The starting design is a nanobody aimed at a toxin from Polymorphobacter. It sits across a mostly helical face of the target, with CDR3 reaching toward a strand near the N-terminus. All structures and binding effects here are computed predictions, not measurements.

Target sequence: MTRYILSPLARADLDNIWEHTTKRWDDDQAETYLRMIQAAIDAVAANPRLGRLYDKVRAGYRRYRAGSHLIMYRETSDAIDIVRVLHEKMDIGSHLPDLS

Starting nanobody: QVQLQESGGGLVQPGGSLRLSCAASGSTIRFFSAGWYRQVPGKERELVATISISGRTDFADSARGRFTISRGNAKNTVYLQMNNLKPEDTAVYYCWSYALFQSPPETWGQGTQVTVSS

Numbering runs sequentially along each chain rather than by an antibody scheme, and every edit is to the binder. Its CDR1 lies against the target's Asp15 and Trp18, CDR2 meets an acidic patch around the target's Glu31, and CDR3 sets Phe101 among hydrophobic target residues. Each step is built on the running best and compared with it.

## Step 1: A branch in CDR1

Does binding survive Ile29Leu intact? The edit shifts a branch in a side chain that has no steady contact with the target.

Result: Yes, predicted binding is about the same. Leu29 makes no steady contact either, which probably explains the indifference. Elsewhere, the binder's Gln102 gains a backbone hydrogen bond to the target's Tyr4. The starting design remains the running best.

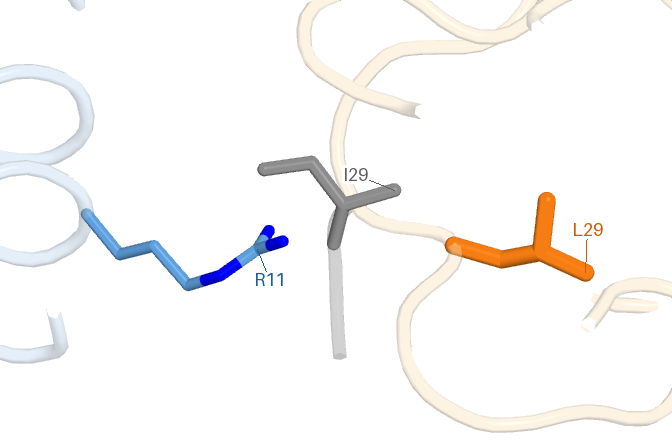
Ile29Leu near Arg11, with the old side chain gray, the new one orange and the target blue. In every panel, a dashed line is a polar contact in that particular model; only those that persist from model to model count as bonds in the text.

## Step 2: Positions 30, 100 and 101

Should Arg30Tyr/Leu100Gly/Phe101Met be avoided? Arg30 forms salt bridges with the target's Asp15 and Glu19, and Leu100 rests on its Leu34, Arg35 and Gln38. Phe101 nestles among the target's Leu6, Leu14, Leu34, Ile37, Gln38 and Ile41, with a backbone hydrogen bond to Gln38.

Result: Yes, predicted binding drops sharply, and no reliable pose emerges. A charge, a hydrophobic side chain and an anchoring ring go at once, so the blame cannot be divided.

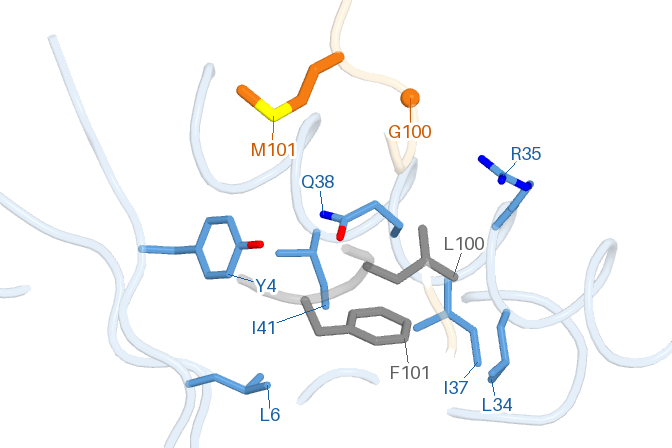
Phe101Met and Leu100Gly overlaid on the earlier pose, near the target's Leu34, Arg35, Gln38 and Ile41.

## Step 3: Aromatic to aliphatic

Is this binder improved by Phe31Leu/Phe101Leu/Gln102Val? Phe31 lies against the target's Leu14, Asp15, Trp18 and Leu34. Phe101 fills its hydrophobic patch, and Gln102 grazes the target's Tyr4.

Result: It appears not; predicted binding is far worse, with no dependable pose. Leucine is still greasy, but may lack the broad, flat surface these sites favor.

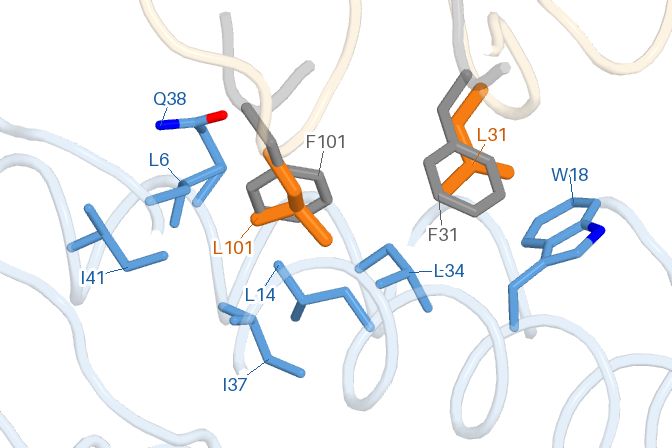
Phe101Leu and Phe31Leu beside the target's Leu14, Trp18, Leu34 and Ile37.

## Step 4: A charge in CDR1

With Ser33Asp, is binding tightened or loosened? Ser33 only brushes the target's Arg35.

Result: Tightened, by the look of the prediction. Asp33 forms a salt bridge with Arg35, which apparently outweighs sitting near the target's like-charged Glu31. Meanwhile, Ile53 loses its backbone hydrogen bond to Glu31, and Arg56 its packing against the target's Asp28. This becomes the running best.

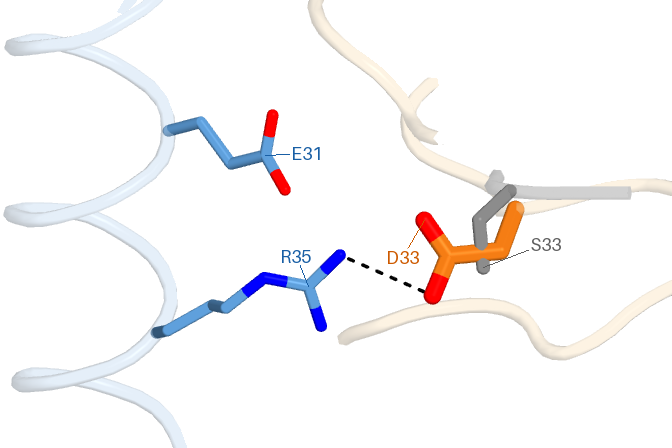
Ser33Asp with the target's Glu31 and Arg35.

## Step 5: All three loops

Quick sanity check on Thr28Trp/Ser54Lys/Phe101Ile: gain, loss, or wash? Thr28 leans on the target's Arg11. Ser54 sits against the target's Asp27, Asp28 and Glu31, hydrogen bonding to the latter two, while Phe101 occupies the hydrophobic patch.

Result: A large predicted loss, without a credible pose. Lysine suits an acidic patch in charge, but may be too long for this spot. The bulky tryptophan or the missing ring could equally be responsible.

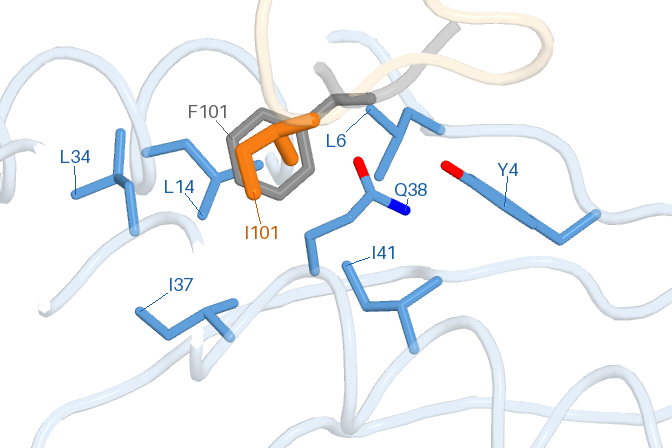
Phe101Ile among the target's Leu6, Leu14, Leu34, Ile37 and Ile41.

## Step 6: CDR3 beside the strand

Does binding survive Gln102Val/Ser103Ile intact? In the running best, Gln102 makes a backbone hydrogen bond to the target's Tyr4, and Ser103 skims the target's Thr2 and Tyr4.

Result: Yes, and it is predicted to improve. Ile103 settles against Tyr4, though Val102 only grazes it, and Phe101 gains a backbone hydrogen bond to the target's Arg11. Both new residues are beta-branched and may favor an extended shape beside the strand. The pair carries forward.

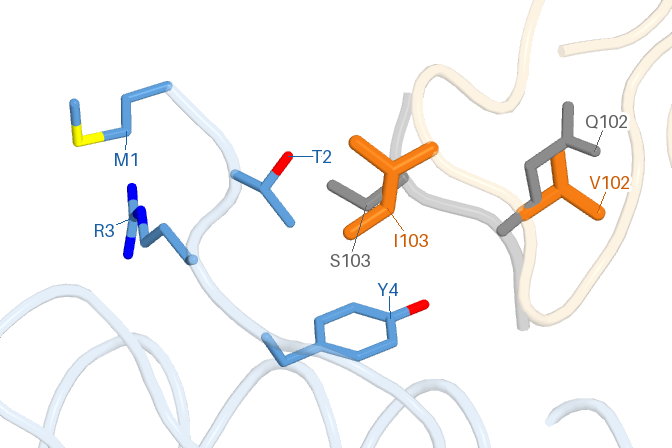
Ser103Ile and Gln102Val alongside the target's Thr2, Arg3 and Tyr4.

## Step 7: Valines and a proline

Should Ile53Val/Ser54Val/Phe101Pro be avoided? Ile53 rests on the target's Trp18 and Glu31, and Ser54 hydrogen bonds to its Asp28 and Glu31. Phe101 contributes both its ring and backbone hydrogen bonds.

Result: Yes, predicted binding falls steeply, and no pose can be trusted. Proline has neither an aromatic ring nor a backbone NH, a plausible cause, though the valines may contribute.

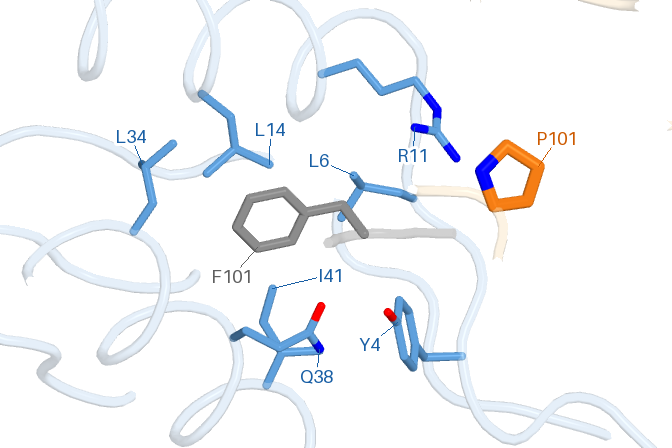
Phe101Pro overlaid on the earlier pose, near the target's Leu6, Arg11, Leu14 and Gln38.

## Step 8: Smaller side chains

Is this binder improved by Phe31Ile/Arg56Asn/Phe101Thr? Phe31 now contacts the target's Trp18 and Leu34, Arg56 has a salt bridge with its Asp28, and Phe101 sits in the hydrophobic patch.

Result: It appears not; modelled binding worsens greatly, and the pose is unresolved. Threonine is probably too small and polar for that patch, but another ring and a charge vanish too.

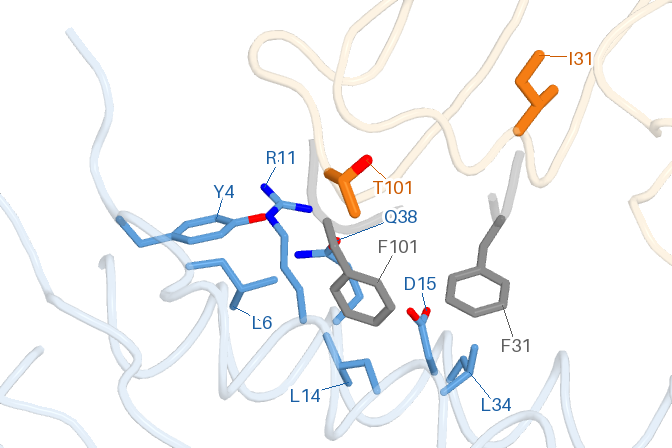
Phe101Thr and Phe31Ile overlaid on the earlier pose, near the target's Leu6, Leu14, Asp15 and Leu34.

## Step 9: Hydroxyls and an acid

With Phe31Tyr/Ser54Ala/Ile103Asp, is binding tightened or loosened? Phe31 touches the target's Trp18 and Leu34, Ser54 hydrogen bonds to its Asp28 and Glu31, and Ile103 lies against its Tyr4.

Result: Tightened, according to the prediction. Tyr31 keeps the ring contacts and adds packing and a hydrogen bond with the target's Asp15. Ala54 gives up the side-chain hydrogen bonds but holds its packing and backbone bond to Glu31. Asp103 still lies against Tyr4, while Arg30 loses its salt bridge to the target's Glu19. The tyrosine hydroxyl is a tempting explanation, but the edits arrive together, and all three enter the running best.

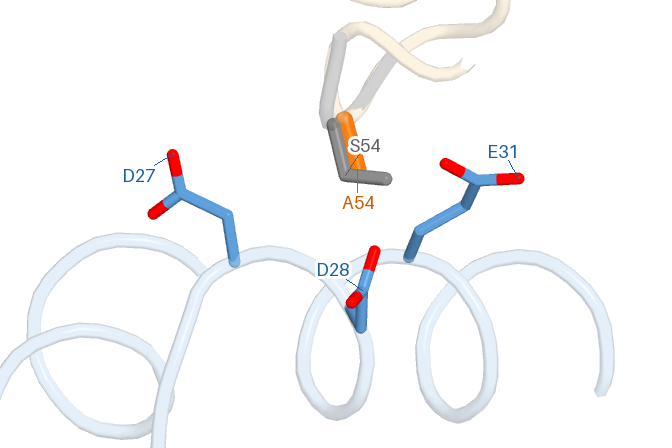
Ser54Ala against the target's Asp27, Asp28 and Glu31.

## Step 10: A pair of amides

Quick sanity check on Ser52Asn/Leu100Gln: gain, loss, or wash? Ser52 hydrogen bonds to the target's Glu31, and Leu100 covers its Leu34, Arg35 and Gln38.

Result: A heavy predicted loss, with no convincing pose. Asparagine may not reproduce the hydroxyl's geometry, and glutamine brings polarity to a largely nonpolar contact. Either could matter.

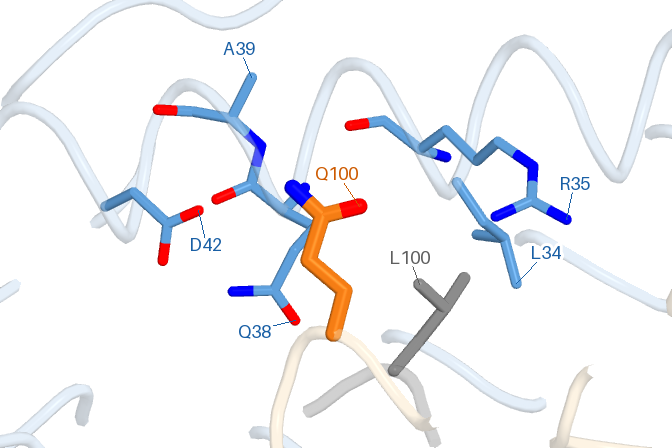
Leu100Gln overlaid on the earlier pose, near the target's Leu34, Arg35 and Gln38.

## Step 11: A ring at position 28

Does binding survive Thr28Tyr intact? Thr28 leans on the target's Arg11 and makes a backbone hydrogen bond to it.

Result: Yes, essentially intact in the prediction. Tyr28 still touches Arg11 and hydrogen bonds to the target's Asp15, but positions 28 and 101 both lose their backbone bonds to Arg11. The changes may simply cancel, and Thr28 stays.

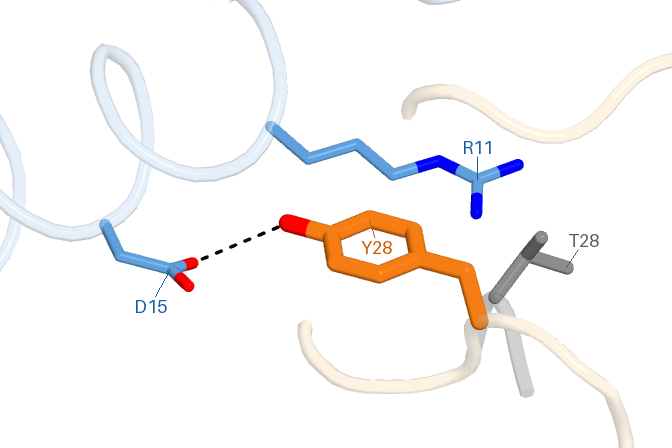
Thr28Tyr with the target's Arg11 and Asp15.

## Step 12: Positions 30, 31 and 52

Should Arg30Tyr/Tyr31Phe/Ser52Gln be avoided? Arg30 and Tyr31 engage the target's Asp15 by salt bridge and hydrogen bond respectively, and Ser52 hydrogen bonds to its Glu31.

Result: Yes, predicted binding drops. Tyr30 scarcely reaches Asp15, and Phe31 keeps only the target's Trp18 and Leu34. Gln52 just brushes Glu31 and the target's Arg35, from which Leu100 slips away. Leaving the acids with fewer partners is the likely cost.

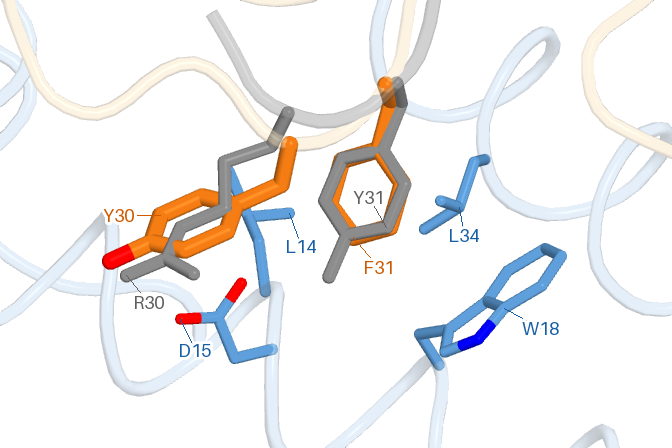
Tyr31Phe and Arg30Tyr near the target's Leu14, Asp15, Trp18 and Leu34.

## Step 13: CDR2 and CDR3 together

Is this binder improved by Arg56Lys/Leu100Tyr? Arg56 now forms salt bridges with the target's Asp28 and Glu31, while Leu100 rests on its Leu34, Arg35 and Gln38.

Result: It appears not; predicted binding worsens. Lys56 touches Asp28 but makes no salt bridge. Tyr100 hydrogen bonds to Arg35 yet leaves Leu34, and Phe101 loses the target's Leu6. Ile53 trades packing on Glu31 for a backbone bond, and Asp103 bonds to the backbone of the target's Tyr4. The new hydrogen bonds seemingly cannot repay the lost salt bridges and packing.

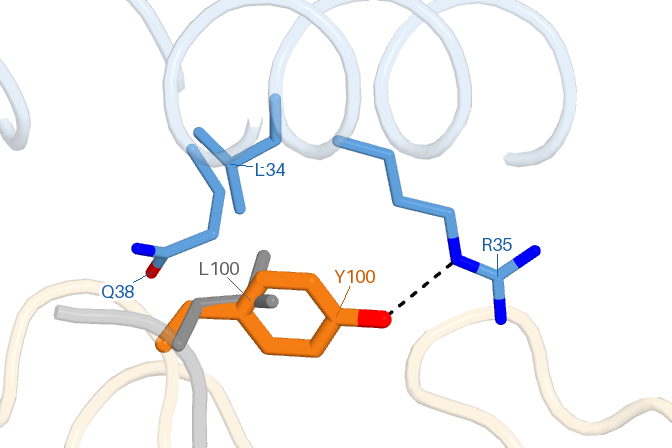
Leu100Tyr with the target's Leu34, Arg35 and Gln38.

## Step 14: Positions 28 and 53

With Thr28Gln/Ile53His, is binding tightened or loosened? Thr28 holds the target's Arg11, and Ile53 fits against its Trp18 and Glu31.

Result: Loosened considerably, by the look of the model. Gln28 touches Arg11 without the backbone bond, and His53 hardly meets Trp18 or Glu31. Ser52 loses its hydrogen bond to Glu31 and Ala54 its packing there, suggesting that CDR2 has been unseated.

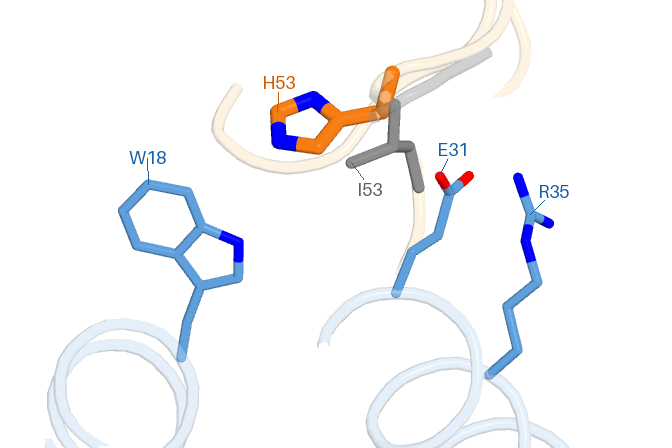
Ile53His near the target's Trp18, Glu31 and Arg35.

## Step 15: The same positions again

Quick sanity check on Thr28Asn/Ile53Arg: gain, loss, or wash? Again, Thr28 starts on the target's Arg11, and Ile53 on its Trp18 and Glu31.

Result: A large predicted loss. Asn28 has no steady contact, and Arg53 reaches Trp18 but forms no salt bridge with Glu31. Ser52 and Ala54 lose the same contacts as before, and Tyr31 leaves the target's Leu34. Since position 28 tolerated tyrosine, losing the compact, nonpolar isoleucine is the likelier culprit, though it is never changed alone.

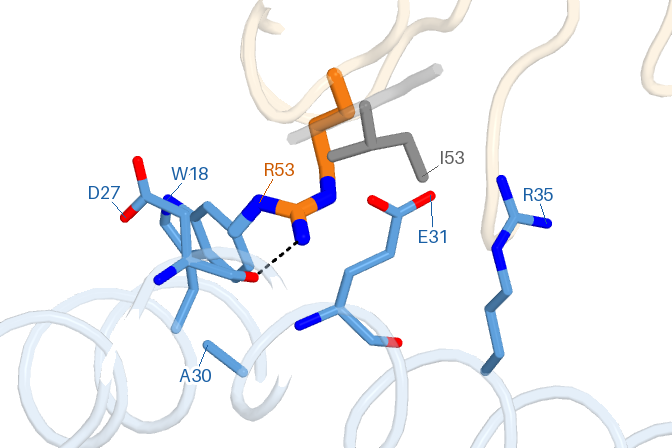
Ile53Arg near the target's Trp18, Asp27, Glu31 and Arg35.

## Step 16: One ring for another

Does binding survive Tyr31His intact? Tyr31 lies against the target's Asp15, Trp18 and Leu34, and hydrogen bonds to Asp15.

Result: No, it is predicted to weaken. His31 keeps Trp18 and Leu34 but loses Asp15, probably because it is too short. This lone edit supports the value of tyrosine's reach.

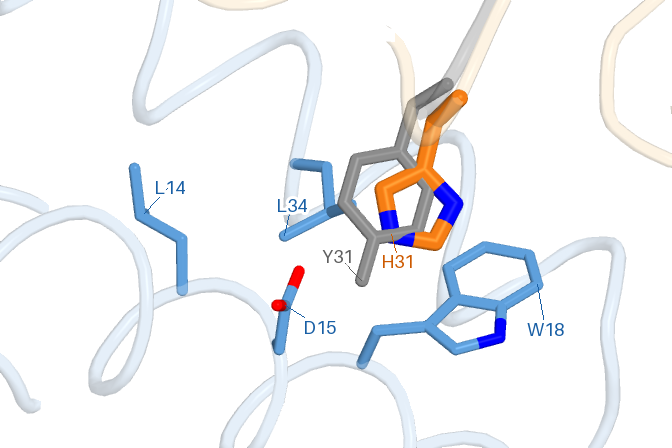
Tyr31His among the target's Leu14, Asp15, Trp18 and Leu34.

## Step 17: An added methyl

Should Ser52Thr be avoided? The hydroxyl of Ser52 hydrogen bonds to the target's Glu31.

Result: Not necessarily; it's about neutral in the prediction. Thr52 keeps that bond, unlike glutamine in step 12, suggesting that a short hydroxyl side chain is what counts. Ser52 stays.

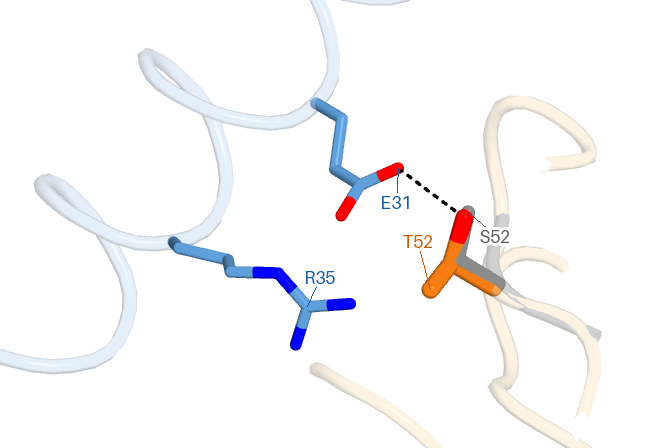
Ser52Thr with the target's Glu31 and Arg35.

## Step 18: Positions 31 and 103

Is this binder improved by Tyr31Ile/Asp103Asn? Tyr31 spans the target's Asp15, Trp18 and Leu34, and Asp103 rests on its Tyr4.

Result: It appears not; predicted binding is much worse. Ile31 makes no steady contact, and Asn103 merely skims the target's Thr2 and Tyr4. CDR1 seems to rearrange: Arg30 and Phe32 move onto Trp18, and Phe32 also meets the target's Glu31. Thr28 stops packing against the target's Arg11, as does Ala54 against Glu31. The missing ring is a plausible cause, though Asn103 may share the blame.

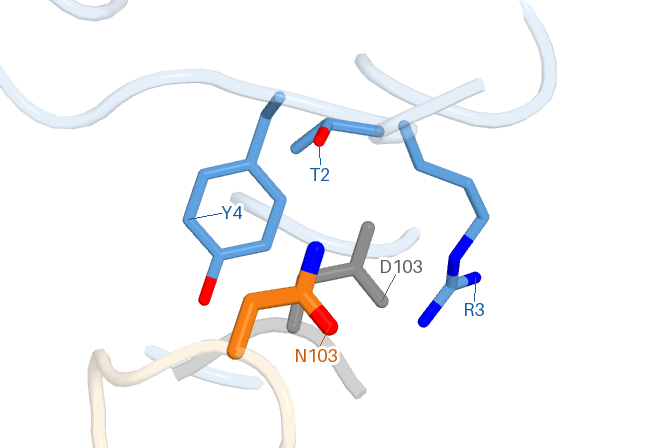
Asp103Asn beside the target's Thr2, Arg3 and Tyr4.

## Step 19: Arginine to lysine

With Arg30Lys, is binding tightened or loosened? Arg30 forms a salt bridge with the target's Asp15.

Result: Seemingly neither, in the prediction. Lys30 keeps the salt bridge and nestles against Asp15, so the positive charge probably matters more than which residue supplies it. Arg30 stays.

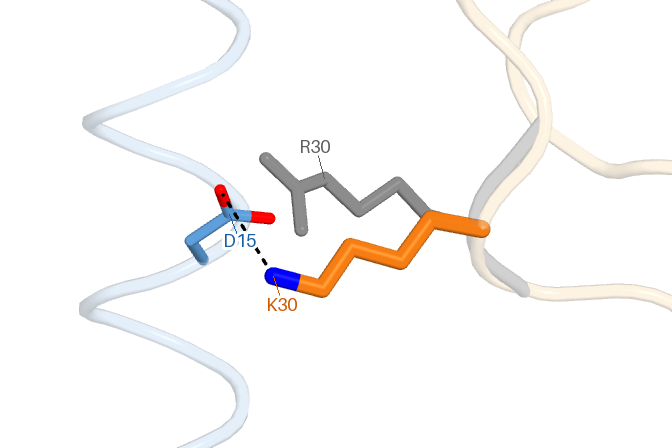
Arg30Lys with the target's Asp15.

## What this target wants

The best design overall comes from step 9 and carries Phe31Tyr/Ser33Asp/Ser54Ala/Gln102Val/Ser103Asp. It is predicted to bind far better than the start, with a confidently modelled interface.

Final nanobody: QVQLQESGGGLVQPGGSLRLSCAASGSTIRYFDAGWYRQVPGKERELVATISIAGRTDFADSARGRFTISRGNAKNTVYLQMNNLKPEDTAVYYCWSYALFVDPPETWGQGTQVTVSS

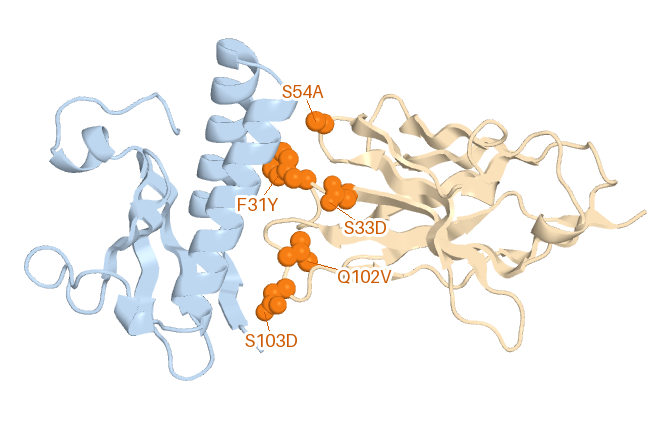
The final complex, with the target pale blue, the binder pale orange and side chains that differ from the start as orange spheres.

The predictions favor two aromatic anchors on the binder: Phe101 in the target's hydrophobic patch, and Tyr31 across its Trp18 and Leu34 with a hydroxyl reaching Asp15. Every variant replacing Phe101 lost its pose, although each carried other edits. Beside these anchors, they favor nonpolar Ile53 and Leu100.

Around that core, they favor matched polar partners: arginine or lysine at binder position 30 for the target's Asp15, Asp33 for its Arg35, and Arg56 for its Asp28 and Glu31. Position 52 suits serine or threonine, and position 54 a small residue. Val102 and Asp103 follow the target's strand at Tyr4, with Val102 making a backbone hydrogen bond in the final model. Position 29 accepts leucine, and position 28 tyrosine.

The predictions argue against aliphatic replacements for either anchor, histidine at 31, amides at 52, larger polar residues at 53, and edits that cost the salt bridges to the target's Asp15 or Asp28. Most of these warnings come from combined edits, so they are firmer for the combinations than for any single residue.